Mutations in a nanobody directed at a 4Fe-4S ferredoxin-type domain

The target is a 4Fe-4S ferredoxin-type domain-containing protein from Eubacteriales.

Target sequence: MQDYIFATITGQVVFDYERCRQCEGKPCVASCPAGVLKLEGDVPVLAMDAEQVRKGKCTECLACELECHFQGAGGLKIELPIPGLDALMGVK

Starting nanobody, numbered sequentially along the chain: QVQLQESGGGLVQAGGSLRLSCAVSGIHGHPNLNYWYRQAPGKQRELVAIIHINGRAPYADSAKGRFTISRDNTKNTVYLQMDNLKPEDTAVYYCNAYWNHRHYWGQGTQVTVSS

All structures and outcomes below are computed predictions, with no affinity measurements behind them.

(1) R56H+A57T+R102Q is made on the starting nanobody, the first template. In CDR2, R56 forms a salt bridge with target E67 and lies against L66 and F70, while A57 grazes F70. R102 in CDR3 has no stable contact. The mutant scores below the template and is not kept. It cannot be placed reliably on the target. Losing the long, charged arginine is a plausible cause, although the mutations are not separated.

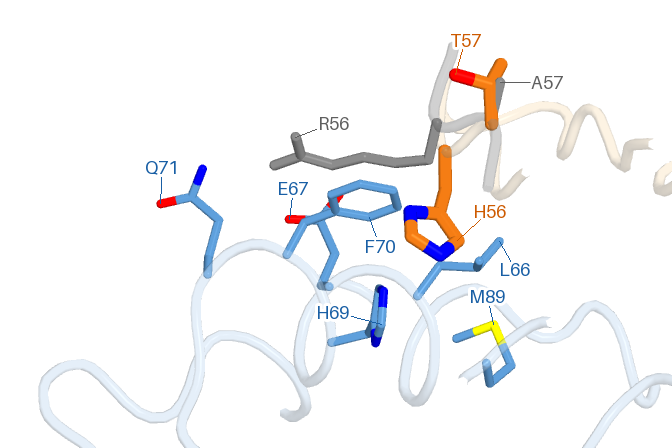
R56H+A57T laid onto the template's pose near target L66, E67 and F70, with old side chains gray, new ones orange and target residues blue. Dashes in these pictures mark polar contacts in a single prediction; only those that persist from model to model count as bonds in the text.

(2) I50L+Y59F alters two CDR2 residues: I50 rests on target L88, and Y59 only brushes it. This mutant scores above the template and replaces it. L50 reaches both L66 and L88, while F59 stays marginal. Elsewhere, binder Y98 gains a hydrogen bond to the target T59 backbone, Y37 loses one to the P83 backbone, and H103 leaves I82. Leucine may fit this hydrophobic patch better, though either mutation could be responsible.

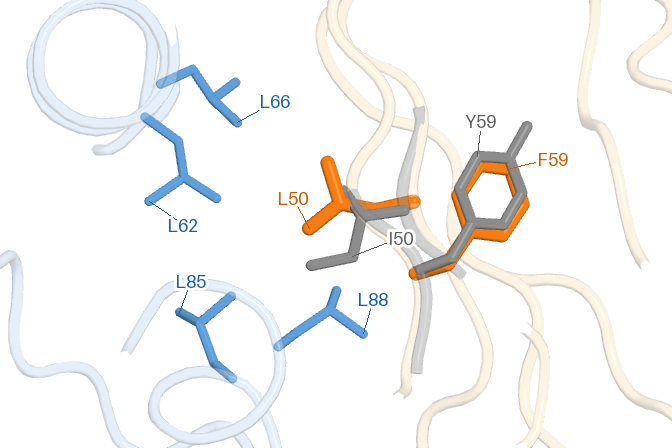
I50L+Y59F beside target L62, L66, L85 and L88.

(3) N54Y replaces the CDR2 asparagine that hydrogen-bonds to target E67. The mutant scores far below the template, and its binding mode is uncertain. The loss of the hydrogen bond may matter less than the arrival of a large, rigid ring close to the target helix.

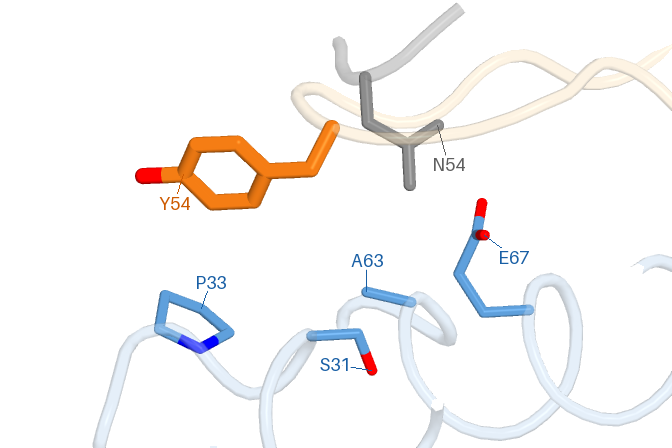
N54Y with target S31, P33, A63 and E67.

(4) L50H+Y98K+H101K changes L50, which contacts target L66 and L88, and two CDR3 residues at target T59: Y98 bonds to its backbone and H101 leans on it. The result falls far below the template, with no dependable pose. A polar histidine among leucines could be costly, as could exchanging two rings for flexible, charged lysines, but their shares are unknown.

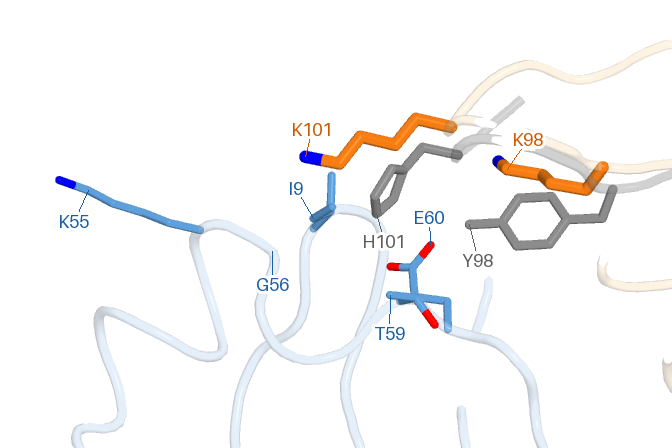
Y98K+H101K laid onto the template's pose near target I9, T59 and E60.

(5) N54F again removes the hydrogen bond from binder N54 to target E67. It scores far below the template and yields no convincing complex. Phenylalanine fares like tyrosine, so the tyrosine hydroxyl is unlikely to be the problem, and the shared aromatic bulk is the likelier one.

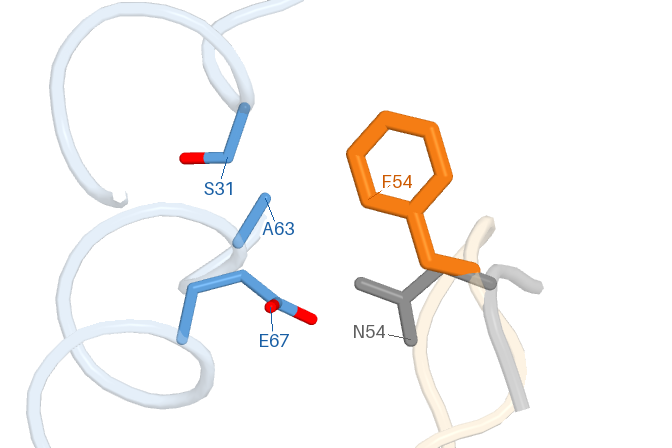
N54F with target S31, A63 and E67.

(6) L50I+F59Y+Y98P restores two starting CDR2 residues, where L50 touches target L66 and L88 and F59 skims L88. It also replaces Y98, which bonds to the target T59 backbone. The mutant scores far below the template and has no well-defined pose. Only Y98P distinguishes it from the starting nanobody, which does have one. Proline probably distorts CDR3, since it restricts the backbone and lacks an amide hydrogen.

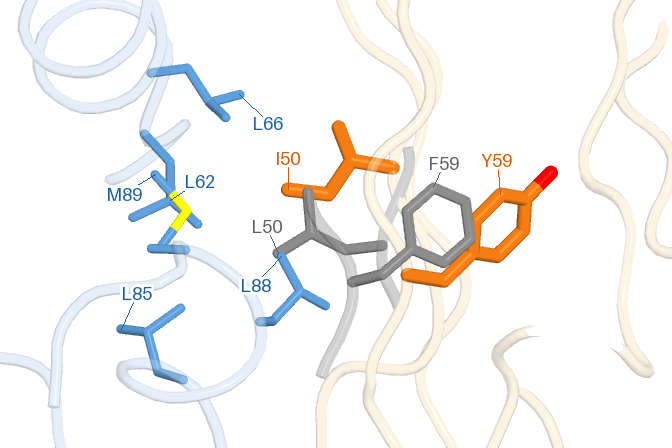
L50I+F59Y near target L62, L66 and L88.

(7) A57P+Y98R changes A57, in slight contact with target F70, and Y98, the partner of the target T59 backbone. The pair scores far below the template, and no reliable placement emerges. Proline may bend CDR2 unfavorably, or arginine may fit poorly at 98. A positive charge near target E60 is evidently not enough to rescue this combination.

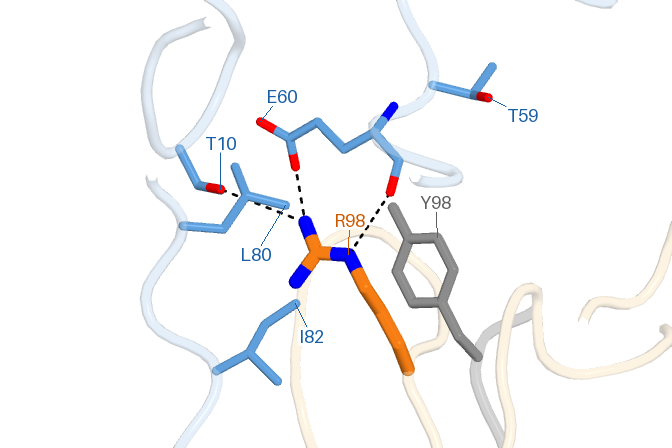
Y98R near target T59, E60 and I82.

(8) L33I swaps isomers at a CDR1 position that sits against target C61 and L62. The mutant scores level with the template, which is retained. I33 keeps both contacts, and binder H52 adds one with L62. The site appears to accept either branching pattern in an aliphatic side chain.

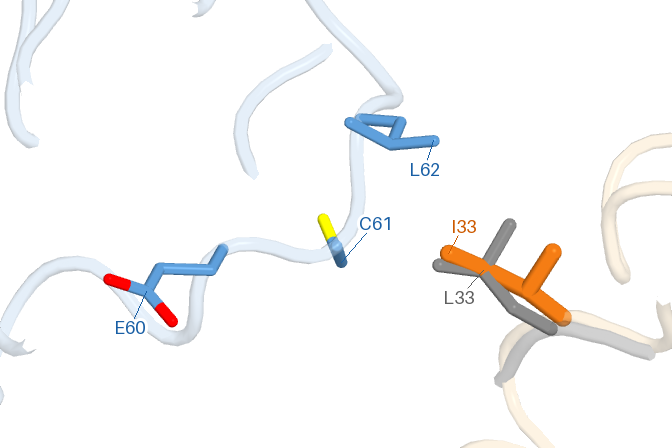
L33I with target E60, C61 and L62.

(9) I53S+F59Y changes two CDR2 residues, I53 with no lasting target contact and F59 at the fringe of target L88. It scores below the template and is dropped. Neither new residue engages the target any further. Binder L50 loses L66, although Y37 regains its bond to the P83 backbone and Y98 contacts and hydrogen-bonds to E60. These mixed shifts do not clearly explain the decline.

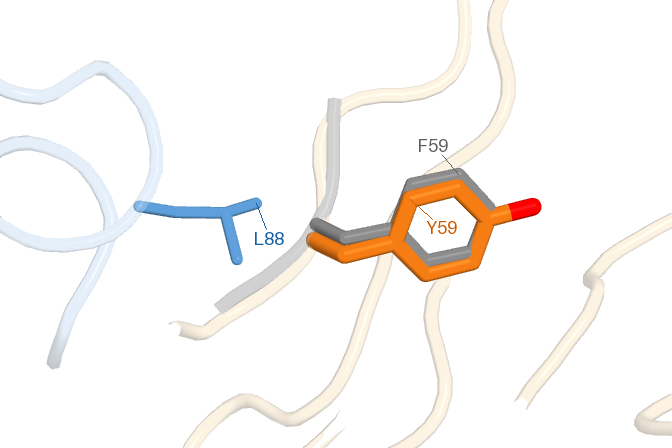
F59Y beside target L88.

(10) N32S shortens a CDR1 residue that makes only light contact with target C61. The mutant scores above the template and is carried forward. S32 touches C61 just as lightly, while framework Y37 recovers its hydrogen bond to the target P83 backbone. The smaller side chain may let the nanobody seat more comfortably, but the local contacts offer no direct explanation.

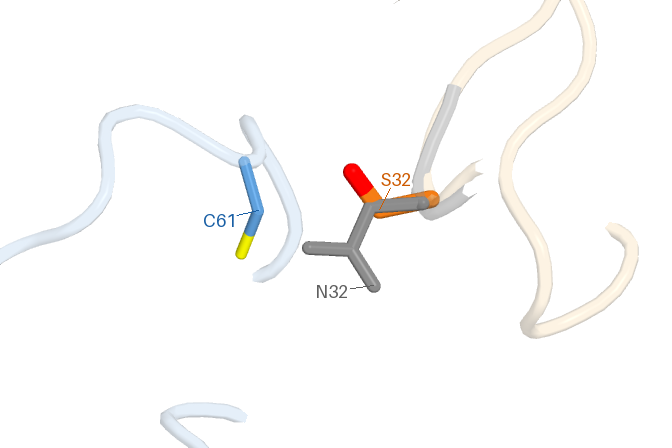
N32S beside target C61.

(11) N54M+P58M replaces the CDR2 asparagine bonded to target E67 and the proline lying on target L66, F70, L88 and M89. Scoring above the template, this mutant takes its place. M58 keeps those contacts and adds H69, M54 has no steady partner, and binder L50 loses L66. A long, flexible methionine at 58 may fill the space between the target helices better, though neither mutation is tested alone. The hydrogen bond at 54 is dispensable here, which supports ring bulk as the difficulty with N54Y and N54F.

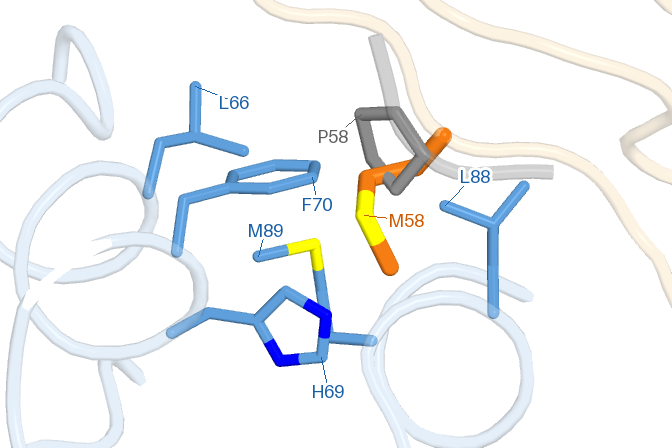
P58M among target L66, H69, F70, L88 and M89.

(12) R56Y+F59P removes the CDR2 arginine that pairs with target E67 and covers L66 and F70, along with the phenylalanine that grazes target L88. The mutant scores far below the template and cannot be positioned with confidence. Tyrosine cannot form the salt bridge, and proline may disrupt the strand leaving CDR2. Together with mutant 1, this suggests a need for R56, though both mutants carry other changes.

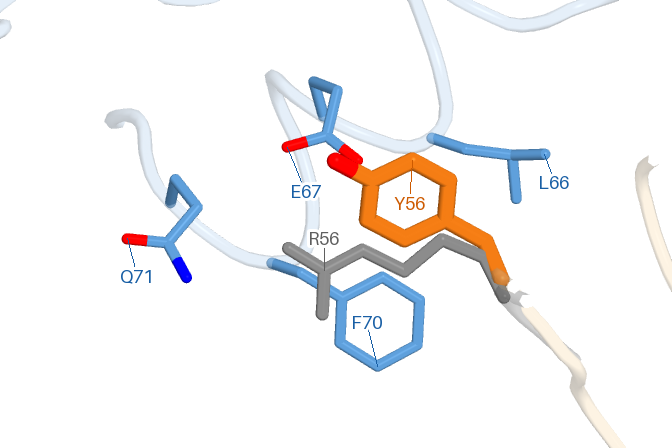
R56Y laid onto the template's pose near target L66, E67, F70 and Q71.

(13) L33V+H52N+M54L spans CDR1 and CDR2. L33 contacts target C61 and L62, H52 bonds to the C61 backbone and touches A63 and L66, and M54 has no consistent contact. The combination scores above the template and is adopted. V33 holds both contacts, N52 keeps the bond and L66, and L54 now meets target S31 and A63. Binder S32 settles against C61 and bonds to the T59 backbone, L50 gains L62, and Y98 and H101 let go of T59. Smaller residues at 33 and 52 may allow a closer fit while leucine covers new surface, but the credit belongs to the set.

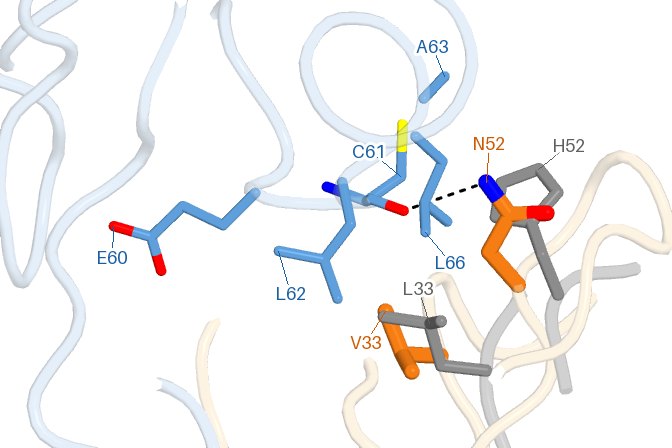
H52N+L33V with target C61, L62, A63 and L66.

(14) M58A+Y98H+H101L alters M58, which spans target L66, H69, F70, L88 and M89, and two CDR3 residues. Y98 lies on target E60 and hydrogen-bonds to it, and H101 touches target I9 and G56. The mutant scores far below the template. A58 retains only L88, H98 skims T59 and E60, and L101 contacts I9 and T59. Binder L50 regains L66, but S32 loses its T59 bond and I53 leaves C61. Emptying the hydrophobic site at 58 is the most plausible cause, although it is not isolated.

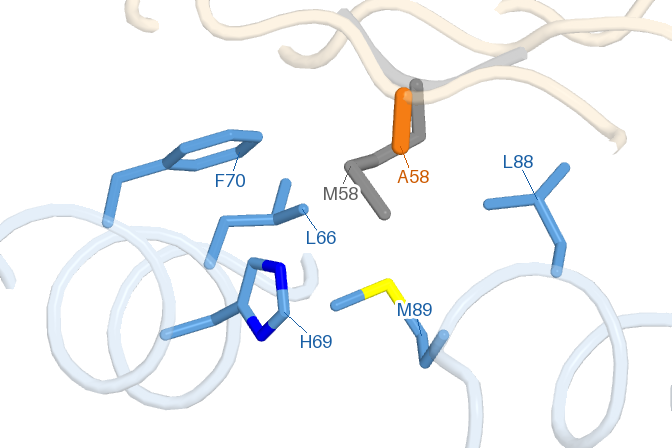
M58A among target L66, H69, F70, L88 and M89.

(15) S32A removes the hydroxyl from a CDR1 residue that bonds to the target T59 backbone and rests on C61. The score is about unchanged, and the template stays. A32 keeps the C61 contact without the bond, while binder H101 gains a hydrogen bond to the target G56 backbone. Small size may matter more at 32 than the hydroxyl, or the new bond may compensate.

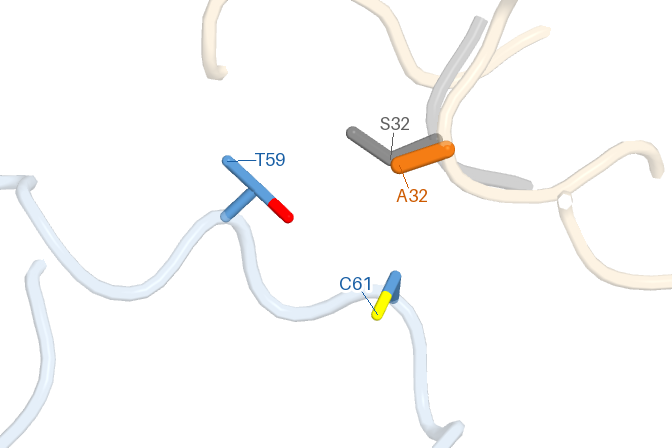
S32A with target T59 and C61.

(16) N52W+M58L+Y98N changes three contacting residues. Binder N52 bonds to the target C61 backbone and touches L66, M58 fills the site around target F70 and L88, and Y98 engages target E60. This mutant lands far below the template, without a trustworthy pose. Tryptophan is probably too large where histidine and asparagine fit, but the other two mutations may contribute.

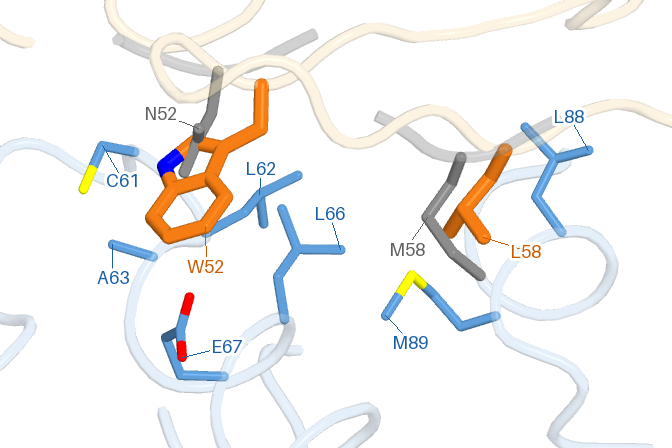
M58L+N52W near target C61, L66, L88 and M89.

(17) Y98H alone replaces the CDR3 tyrosine that contacts and hydrogen-bonds to target E60. It scores on a par with the template, which is kept. H98 only brushes T59 and E60, binder S32 loses its T59 bond, and H101 gains one to the G56 backbone. The E60 bond thus appears dispensable. The large drop in mutant 14 more likely reflects M58A, H101L or an interaction among its mutations.

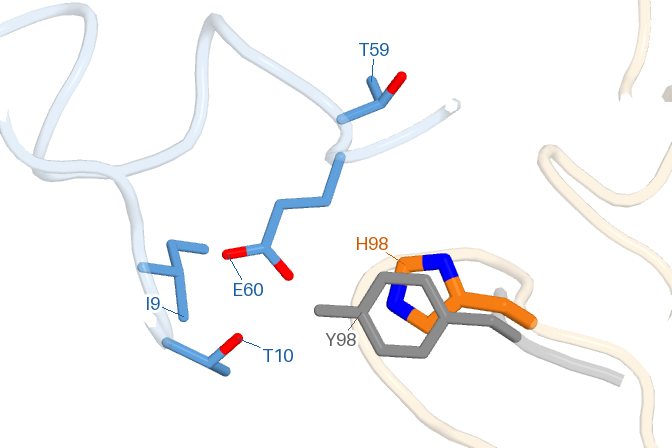
Y98H with target I9, T10, T59 and E60.

The best design is mutant 13, which carries N32S+L33V+I50L+H52N+N54L+P58M+Y59F relative to the starting nanobody. It scores far above the start and has a confidently predicted interface.

Final sequence: QVQLQESGGGLVQAGGSLRLSCAVSGIHGHPSVNYWYRQAPGKQRELVALINILGRAMFADSAKGRFTISRDNTKNTVYLQMDNLKPEDTAVYYCNAYWNHRHYWGQGTQVTVSS

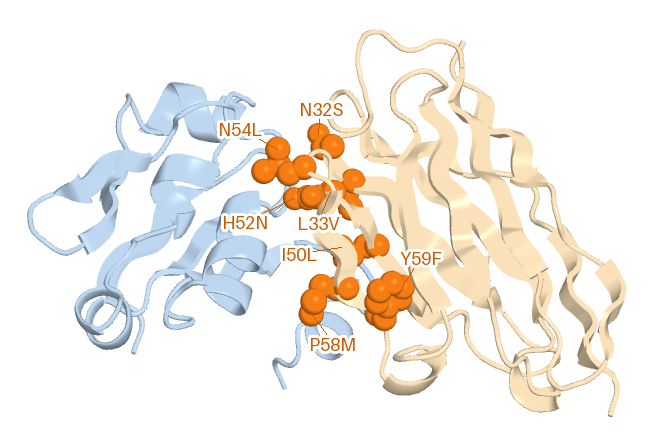
The final complex, with the target pale blue, the binder pale orange and side chains that differ from the start as orange spheres.

The predictions favor a binder that covers the hydrophobic surface of target L62, L66, F70, L88 and M89, chiefly through CDR2. The best design uses methionine at 58, leucine at 50 and framework L47 for this, with R56 lying across L66 and F70 and pairing with target E67. Around target C61, the predictions favor compact residues: serine or alanine at 32, an aliphatic side chain at 33, and a modest hydrogen-bonding residue such as asparagine at 52. Position 54 accepts methionine or leucine, the latter reaching target S31 and A63. Binder Y35, Y37 and H103 meet the target's I82–P83 loop but are never varied, and 98 accepts tyrosine or histidine beside target E60.

The clearest things to avoid are aromatic rings at binder position 54 and proline at 98. Weaker evidence, drawn from combined mutations, argues against replacing R56, shortening M58, placing histidine at 50 or tryptophan at 52, putting lysine or arginine at 98, and introducing proline at 57 or 59.